Redesigning an antibody Fv against a Bacillus group-specific protein

A tryptophan on a β-strand is the landmark of this site on the Bacillus group-specific protein. Around it lie further aromatic side chains, a few loops and a short helix bearing glutamates. Every structure and every effect on binding described here is a computational prediction, not a measurement.

Target sequence: MAVYFVSYKLFKTPNYYNALHETLQSYEAWMYHQDTTLLLYTKESSKEIYNKLKPCIDDEDSLLIFRVRNDKEGWLAPESWEWINSAFDTKL

Starting Fv: VH: EVQLVESGGGLVQPGGSLRLSCAASGFTFSDYGMHWVRQAPGKGLEWVASILALYNLKYYADSVKGRFTISADTSKNTAYLQMNSLRAEDTAVYYCARGLGPYSGGFSLAYWGQGTLVTVSS VL: DIQMTQSPSSLSASVGDRVTITCRASQSGFILVAWYQQKPGKAPKLLIYSASTLQSGVPSRFSGSRSGTDFTLTISSLQPEDFATYYCQQNYILRPNPLTFGQGTKVEIK

Predicted structure:
């Protein structure tokens, strides 16, 4: 299992991206953050994730996927930190 | 100061429709999840529906799927619950609530309105 | 869906007593649990979130803990204002749907 940082810019209104969100929510674990970001928890590679997400966005949109390590710092709501810490803790 | 004010409750016949409103103030409305929770007389709490307006994400309890629709108007800082095909078992006080933190961290319900009564009776 | 089984359904206690209420989740996994207090005719009030974190303005006599799938709310020394109904509520931390409340525990004067 790995944690991925997914960054996107979507130029249409939120209702145009139902397929994107359905695909993102098909993963075992996910956490939305702000309007441009989410974290994924999956066995898939970044290429496999990209191949599933790219068809769900427009050519003018942008999509970036990084696998991340447990080296993080930030100022977030406590429940967001619970997700992040749980995803990196192999005791899930 | 965070405030949530429900309105739109009342007496309605079975099969009827009603729209509840939750007027919100004191926070960036679109950043937070908004939730409807109901409580039948003398009974416990039951989650009904949730909306994350920022992502256009909506979630429903099985008991209301296909009959109820949650929505939000971010320009009016207001969440709505459209209730169709009402049944006697939908009789309850309906609360709106806001999550504790923004985004996906919003499902511990830190702020609650005072509730609005919906009575479904012939 | 994750079911939350809350026990007891009611209890009688005296001022000064230690009170313990338990919720059990039907599945293992990462679960966010919140605890609420509700008095008659009032909206619920958040007491504890993330199983053990005390909400701002809540007295320190309230505490929460977790052991596996068992979640516990404890009132260390019951006060007159603590006679109320208490609910646990889960959301699955890995994804926020569905929300599920326990059936409630009514705490009454002995």
């Amino acid at each position: 299992m790995a944690v991925y940082f997914v960054s996107y810019k979507l130029f249409k209104t939120p209702n145009y991206y139902n397929a994107l969100h359905e695909t993102l929510q098909s993963y075992e674990a996910w956490m939305y953050h702000q309007d441009t970001t989410l974290l994924l928890y999956t066995k898939e590679s970044s290429k496999e994730i990209y191949n599933k997400l790219k068809p769900c966005i427009d050519d003018e949109d942008s999509l970036l996927i990084f696998r991340v390590r447990n080296d993080k710092e930030g100022w977030l709501a406590p429940e967001s930190w619970e997700w992040i810490n749980s995803a990196f803790d192999t005791k899930l | 100061e965070v405030q949530l004010v429900e309105s739109g409750g009342g007496l309605v016949q079975p099969g009827g429709s009603l729209r509840l409103s939750c007027a919100a103030s004191g926070f960036t409305f679109s950043d937070y999840g908004m939730h409807w929770v109901r409580q039948a007389p003398g009974k416990g709490l039951e989650w009904v529906a949730s909306i994350l307006a920022l992502y256009n994400l909506k979630y429903y309890a099985d008991s209301v799927k296909g009959r109820f629709t949650i929505s939000a108007d971010t320009s009016k800082n207001t969440a709505y619950l459209q209730m169709n095909s009402l049944r006697a078992e939908d009789t309850a006080v309906y609360y709106c609530a806001r999550g504790l933190g923004p985004y996906s961290g919003g499902f511990s319900l830190a702020y609650w309105g005072q509730g609005t009564l919906v009575t479904v009776s012939s | 869906d994750i079911q939350m089984t809350q026990s007891p359904s009611s209890l009688s206690a005296s001022v000064g007593d230690r009170v313990t209420i338990t919720c059990r989740a039907s599945q293992s996994g990462f679960i966010l649990v919140a605890w609420y207090q509700q008095k008659p005719g009032k909206a619920p009030k958040l007491l504890i979130y993330s199983a053990s974190t005390l909400q701002s303005g809540v007295p320190s006599r309230f505490s929460g803990s977790r052991s596996g799938t068992d979640f516990t709310l404890t009132i260390s020394s019951l006060q007159p204002e603590d006679f109320a109904t208490y609910y646990c509520q889960q959301n699955y931390i890995l994804r926020p749907n569905p929300l599920t409340f326990g059936q409630g525990t009514k705490v009454e004067i002995k």

Numbering runs sequentially along each chain, not by an antibody scheme. Binder residues carry VH or VL, and residues without a prefix belong to the target. At the start, CDR-H2 lies against Tyr32, Gln34 and Asp35, CDR-H3 reaches from His33 to Glu79, and the VL loops cover the landmark Trp30 and the helix around Glu82.

1. The first candidate is VH S104G/VL L32D. VH Ser104, in CDR-H3, hydrogen-bonds to the Tyr32 backbone, and VL Leu32, in CDR-L1, rests against Glu79 and Glu82. The predicted effect on binding, judged against the starting design, is a reduction. The glycine still bonds to Tyr32 through its backbone, but the aspartate puts a negative charge beside Glu82. Repulsion is the likely cost, though the glycine may contribute.

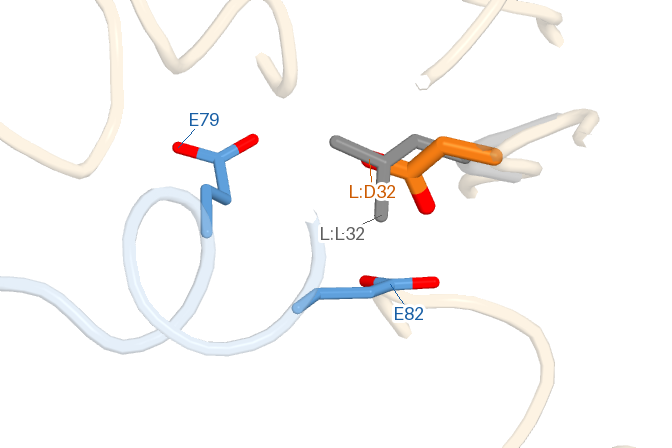
VL L32D beside Glu79 and Glu82, with the old side chain gray, the new one orange and target residues blue. Only one of the repeated predictions is pictured each time, with dashes for its possible hydrogen bonds; a bond that most other predictions lack is treated as absent in the text.

2. In VL L32N/L94F, the leucine against Glu79 and Glu82 changes along with VL Leu94 of CDR-L3, which touches Ala29 and bonds through its backbone to Trp30 and Trp83. The pair appears favorable to predicted binding and becomes the running best. VL Asn32 hydrogen-bonds to Glu82, as VL Ser50 now does, while VL Phe94 reaches Ala29, Tyr41, Trp83, Ser86 and Ala87. An amide can donate to a carboxylate without repelling it, and the ring probably fills a hollow between strand and helix. Either could carry the gain.

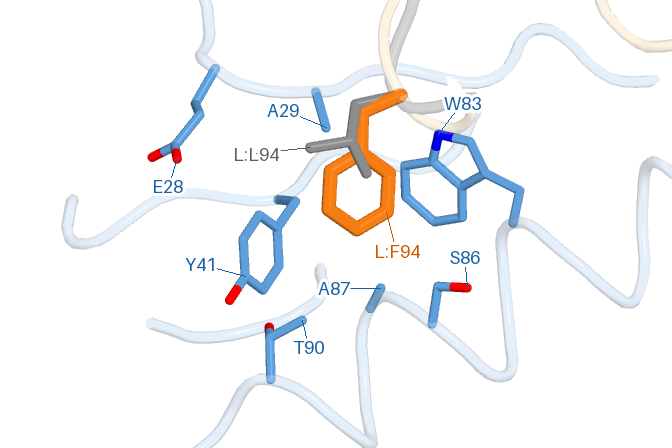
VL L94F among Ala29, Tyr41, Trp83, Ser86 and Ala87.

3. Next is VH L52M/F107R. VH Leu52, in CDR-H2, has no lasting target contact, and VH Phe107, in CDR-H3, bonds to Glu79 through its backbone. My reading of the prediction is that the pair strengthens binding, and both replacements are carried forward. VH Arg107 forms a salt bridge with Glu82, a natural match for this acidic helix, while the methionine stays off the target. Elsewhere, VH Asn56 gains a hydrogen bond to Asn18 and VH Tyr59 loses one to Gln25. The salt bridge is the likelier cause.

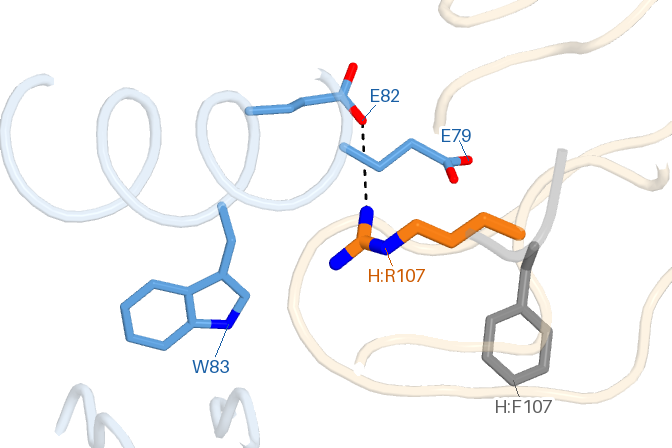
VH F107R with Glu79, Glu82 and Trp83.

4. VH L57F/VL I93V alters a CDR-H2 leucine lying against Gln25 and a CDR-L3 isoleucine lying against Glu82. This variant is predicted to bind about as strongly as the running best, which stays in place. The phenylalanine meets His21 and Tyr32, and the valine still touches Glu82. VH Tyr59 recovers its bond to Gln25 as VH Asn56 loses Asn18, so gains and losses may cancel.

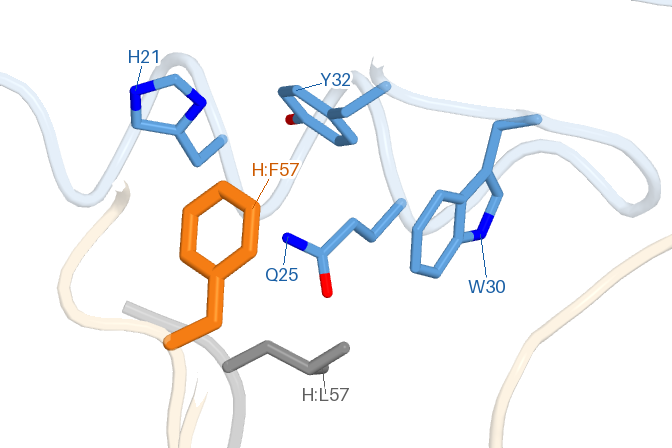
VH L57F with His21, Gln25, Trp30 and Tyr32.

5. In VH L54I/VL R95P, the CDR-H2 leucine touches Asp35, while the CDR-L3 arginine lies along Trp30 and holds Glu28 by a salt bridge and a bond to its backbone. Relative to the running best, this makes a much poorer predicted binder. The isoleucine keeps Asp35, but the proline only grazes Glu28, and neighboring VL Phe94 loses its backbone bonds to Trp30 and Trp83. Proline probably both removes the charge pair and distorts the loop.

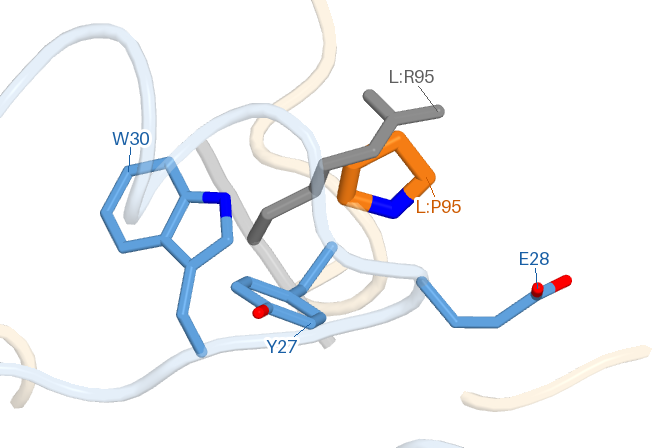
VL R95P near Tyr27, Glu28 and Trp30.

6. VH S108L/VL F94Y replaces a CDR-H3 serine that hydrogen-bonds to Glu79, and the phenylalanine seated between Ala29 and Trp83. Applied to the running best, it is computed to disfavor binding. The leucine spreads over Pro78, Glu79 and Glu82 but keeps only the backbone bond, and VL Asn32 loses its bond to Glu82. The tyrosine touches Glu28 and Tyr41, without the former contacts to the helix. The hollow may not accommodate a hydroxyl, and CDR-H3's new contacts do not compensate.

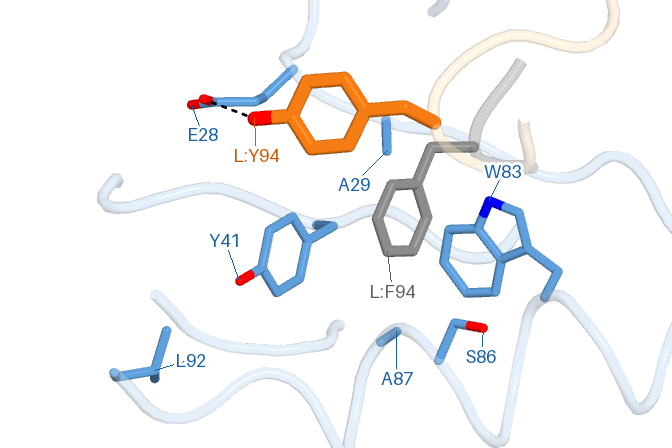
VL F94Y with Glu28, Ala29, Tyr41 and Trp83.

7. VH G101M/VL N91A changes two marginal positions, a CDR-H3 glycine brushing Ala77 and a CDR-L3 asparagine brushing Glu79. The predicted effect on binding is a reduction against the running best. The methionine settles against Ala77, the alanine is out of contact, and VL Phe94 slips from Tyr41. These small shifts do not clearly explain the result.

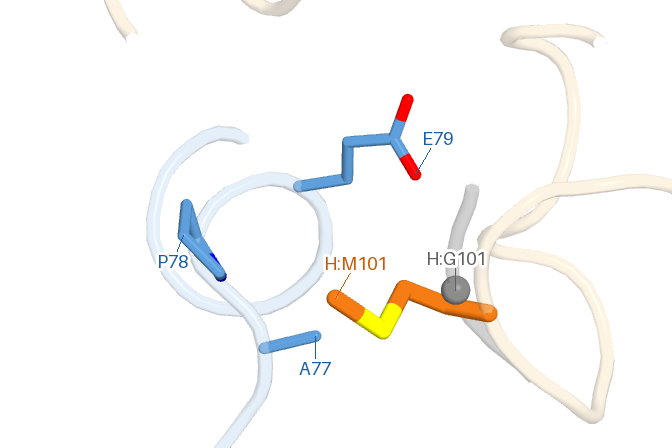
VH G101M beside Ala77, Pro78 and Glu79.

8. Next comes VH Y55L/VL Y49K. VH Tyr55, in CDR-H2, leans on Tyr32 and hydrogen-bonds to Gln25 and the Gln34 backbone, while the framework residue VL Tyr49 covers Pro78. The pair seems strongly unfavorable to predicted binding. The leucine touches Tyr32 and Asp35 but makes neither hydrogen bond, and the lysine finds no stable partner. Aromatic rings sit well against both tyrosine and proline, so either loss could matter.

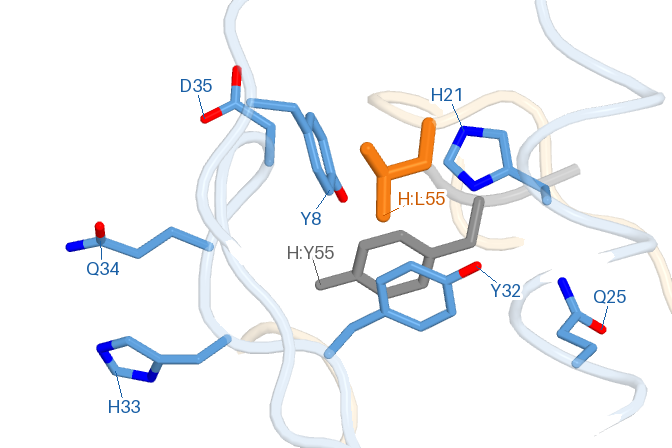
VH Y55L near Gln25, Tyr32, Gln34 and Asp35.

9. VH Y55T/VL F94D replaces the same tyrosine at Tyr32 and Gln34, together with the phenylalanine beside Trp83. From the prediction, I expect this to weaken binding greatly. The complex has no reliable modelled arrangement, so new contacts cannot be read. Threonine lacks tyrosine's reach, and a carboxylate would presumably be costly in a largely nonpolar hollow.

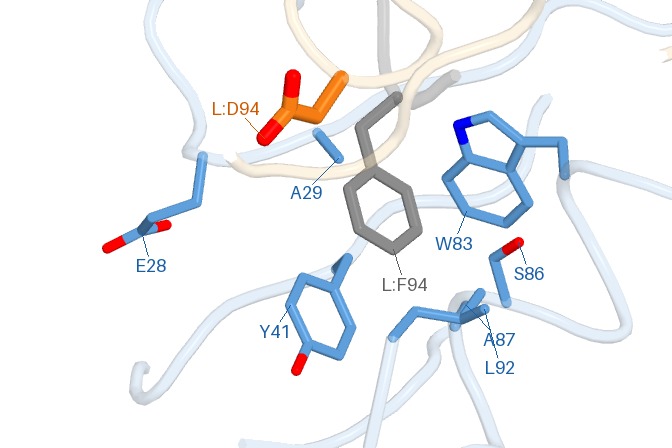
VL F94D at the position near Ala29, Tyr41, Trp83 and Ala87.

10. VH R107F/VL I93L restores the original phenylalanine in place of the arginine paired with Glu82, and changes the isoleucine touching that same glutamate. This variant is predicted to bind far less strongly than the running best. The leucine keeps its contact, but the phenylalanine only skims Glu79, and VL Asn32 no longer bonds to Glu82. Losing these polar partners of Glu82 is the probable cause, though the leucine's different branching may add to it.

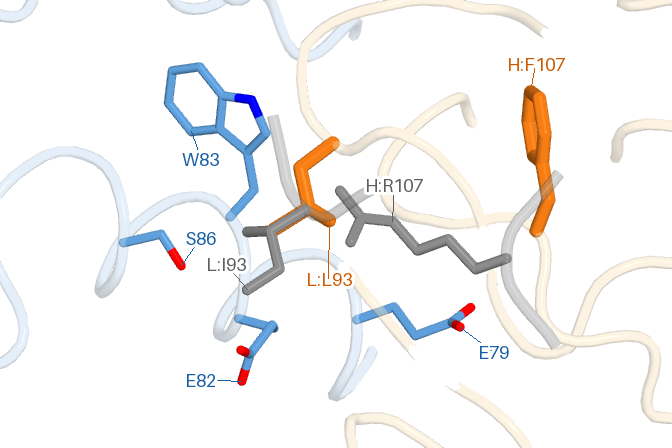
VL I93L and VH R107F around Glu79, Glu82, Trp83 and Ser86.

11. VL I93K/R95W changes both neighbors of VL Phe94, the isoleucine against Glu82 and the arginine against Glu28 and Trp30. The model makes this a much poorer binder than the running best. The lysine forms no salt bridge with Glu82 and merely brushes Glu28. The tryptophan retains Trp30 but cannot pair with a charge, and VL Phe94 loses Tyr41 and its backbone bonds. The loop appears to have come unseated.

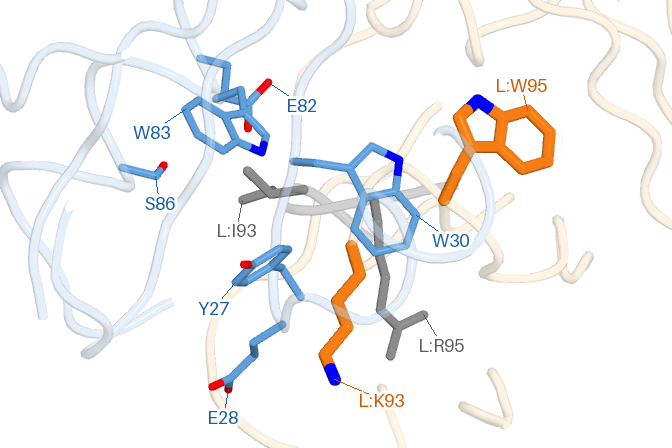
VL R95W and VL I93K with Glu28, Trp30, Glu82 and Trp83.

12. In VH S108G/VL R95Y, the serine bonded to Glu79 changes along with the arginine paired with Glu28. Applied to the running best, this heavily disfavors computed binding. The Fv cannot be placed with confidence. Each replacement removes a side chain suited to a glutamate, which plausibly matters, but I cannot apportion the loss.

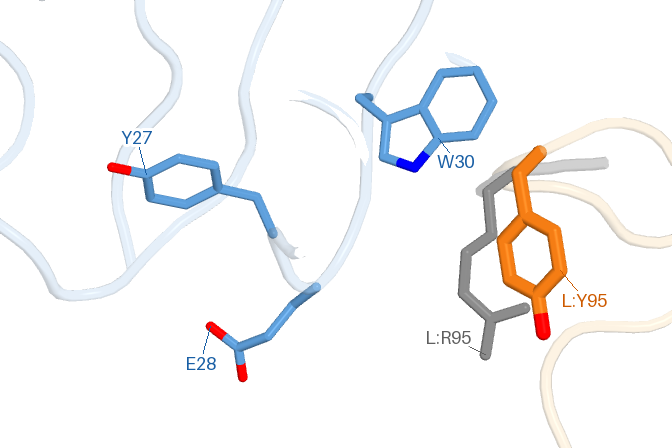
VL R95Y at the position near Tyr27, Glu28 and Trp30.

13. VH R107G/VL F94S replaces the arginine bridging to Glu82 and the ring lying between Ala29 and Trp83. The predicted effect, judged against the running best, is a large reduction in binding. The glycine has only a glancing contact with Glu79, and the serine keeps just a backbone bond to Trp30. VL Phe30 now touches Ala29, but this probably cannot replace a salt bridge and a filled hollow.

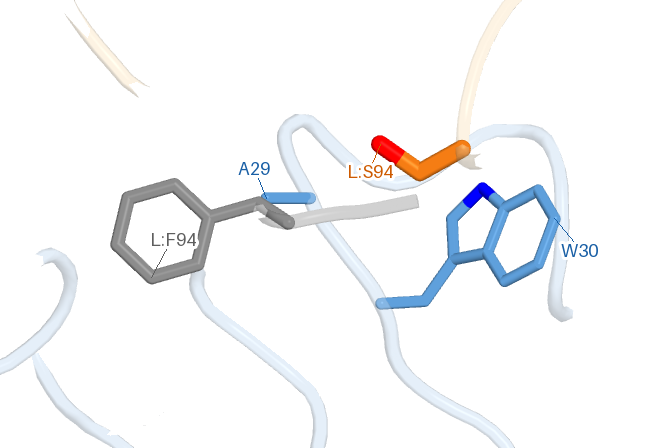
VL F94S near Ala29 and Trp30, with the old binder laid onto the new pose.

14. The next candidate is VH Y103L/VL I93R. VH Tyr103, in CDR-H3, lies against His33 and Gln34, and VL Ile93 against Glu82. The pair seems highly unfavorable to predicted binding, and no trustworthy complex emerges. Leucine may be a poor substitute for the flat ring. As with lysine earlier, a positive charge at VL 93 brings no evident benefit despite the nearby glutamate.

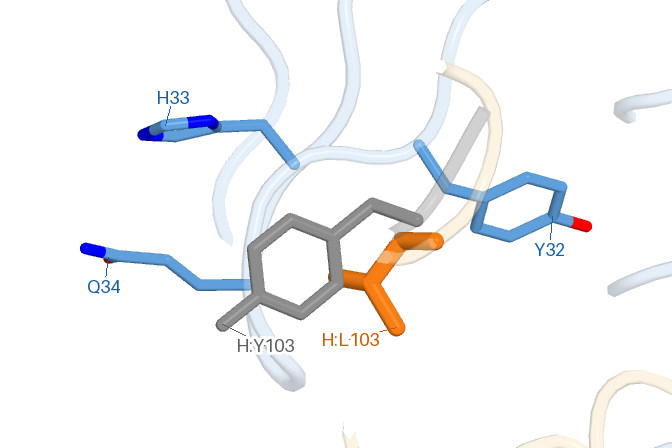
VH Y103L at the position near Tyr32, His33 and Gln34.

15. VH L57F/G106I revisits the leucine against Gln25, this time with a CDR-H3 glycine that makes no consistent target contact. I read the prediction as stronger binding, and this becomes the running best. VH Phe57 spans His21, Gln25 and Tyr32, VH Tyr59 regains its bond to Gln25, and VH Leu100 reaches Glu79, although VH Asn56 loses Asn18. The isoleucine stays off the target. Since L57F gave no net change in candidate 4, either the isoleucine helps indirectly, perhaps by steadying its loop, or the earlier valine masked a gain.

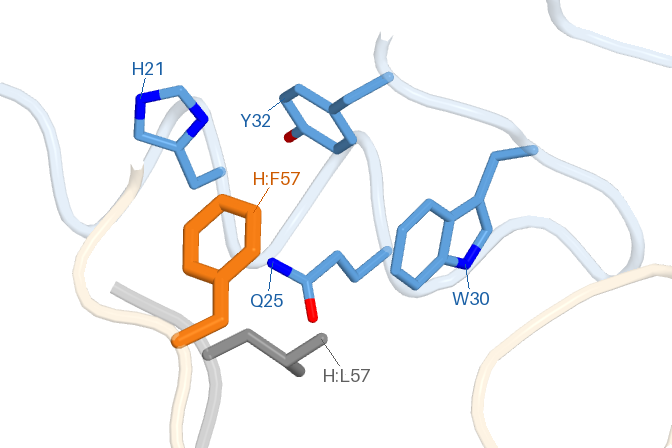
VH L57F among His21, Gln25, Trp30 and Tyr32.

16. In VH S104L/VL T53Y, the serine now only brushes Glu79, and the CDR-L2 threonine has no regular target contact. This variant is predicted to bind less strongly than the running best. The leucine reaches Met31, Glu79 and Ser80, the tyrosine remains unengaged, and VH Tyr59 loses its bond to Gln25. The contacts give no clear cause, though glycine at VH 104 also accompanied a decline.

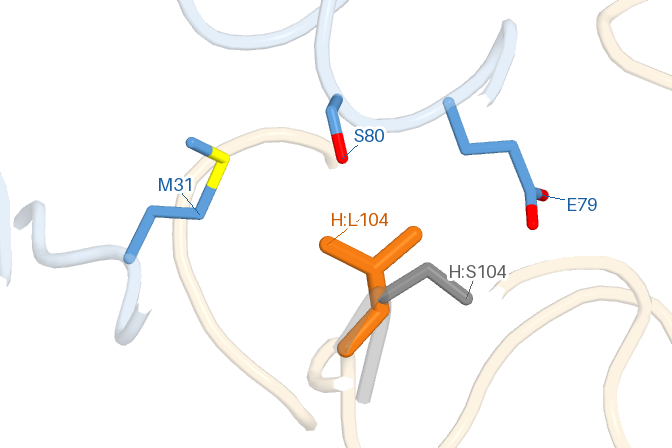
VH S104L with Met31, Glu79 and Ser80.

17. VH S104L/R107S changes that serine near Glu79 again, along with the arginine that lies on Glu79 and bridges to Glu82. Relative to the running best, the result is a far poorer predicted binder. The leucine touches Met31 and Glu79, but the new serine scarcely reaches Glu79. VH Phe57 also loses His21 and Tyr32, and VH Tyr59 loses Gln25. The steeper fall than in candidate 16 suggests that the missing arginine is important.

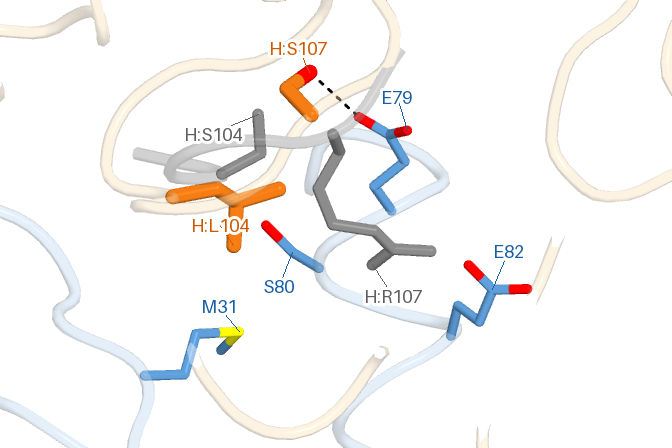
VH S104L and VH R107S with Met31, Glu79, Ser80 and Glu82.

18. VH Y55H/R107S replaces the tyrosine resting on Tyr32 and Gln34, and the arginine at Glu79 and Glu82. Applied to the running best, it strongly disfavors predicted binding. The histidine preserves the Tyr32 contact and the bond to the Gln34 backbone, but the salt bridge is gone, and VH Phe57 shifts from His21 and Tyr32 to Trp30. I suspect the arginine again, so this says little about histidine alone.

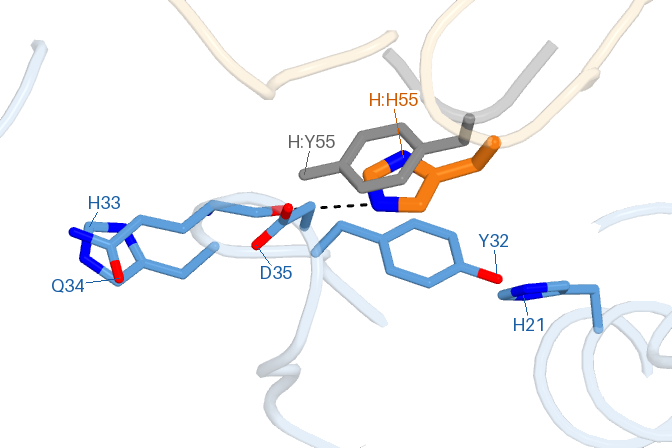
VH Y55H with Tyr32, His33, Gln34 and Asp35.

The best design overall is candidate 15, carrying VH L52M/L57F/G106I/F107R and VL L32N/L94F. Its modelled interface is confident, and it is predicted to bind far better than the start.

Final Fv: VH: EVQLVESGGGLVQPGGSLRLSCAASGFTFSDYGMHWVRQAPGKGLEWVASIMALYNFKYYADSVKGRFTISADTSKNTAYLQMNSLRAEDTAVYYCARGLGPYSGIRSLAYWGQGTLVTVSS VL: DIQMTQSPSSLSASVGDRVTITCRASQSGFINVAWYQQKPGKAPKLLIYSASTLQSGVPSRFSGSRSGTDFTLTISSLQPEDFATYYCQQNYIFRPNPLTFGQGTKVEIK

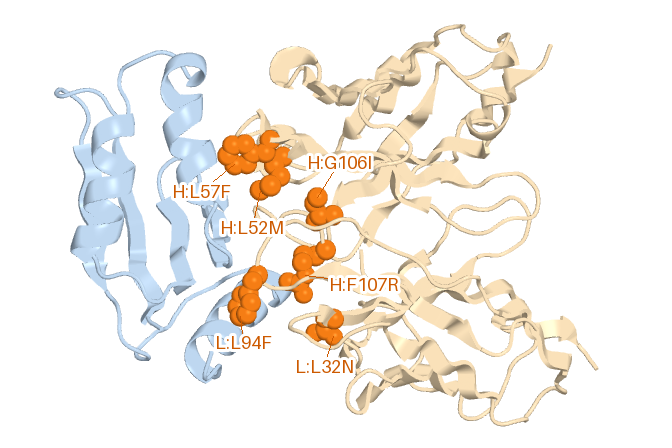
The whole final complex, with the target pale blue, the binder pale orange and side chains that differ from the start as orange spheres.

Because replacements came in pairs, the preferences at single positions are inferences. The predictions favor positive or hydrogen-bond-donating partners for the target's glutamates: VH Arg107, VL Asn32 and VL Ser50 at Glu82, VH Ser108 at Glu79, and VL Arg95 at Glu28 and across Trp30. They favor phenylalanine at VL 94, between Ala29 and the Trp83 helix, with its backbone bonded to Trp30 and Trp83 and a β-branched nonpolar residue beside it at VL 93. Aromatic side chains suit the rest of the surface, with VH Tyr55 and VH Tyr103 around Tyr32, His33 and Gln34, VL Tyr49 on Pro78, and perhaps VH Phe57 at His21.

The predictions argue against a negative charge beside Glu82, against giving up either arginine, and against polar residues at VL 94 or long cations at VL 93. Extra bulk at VH 101, 104 or 108 adds contacts, but no candidate carrying it improves predicted binding.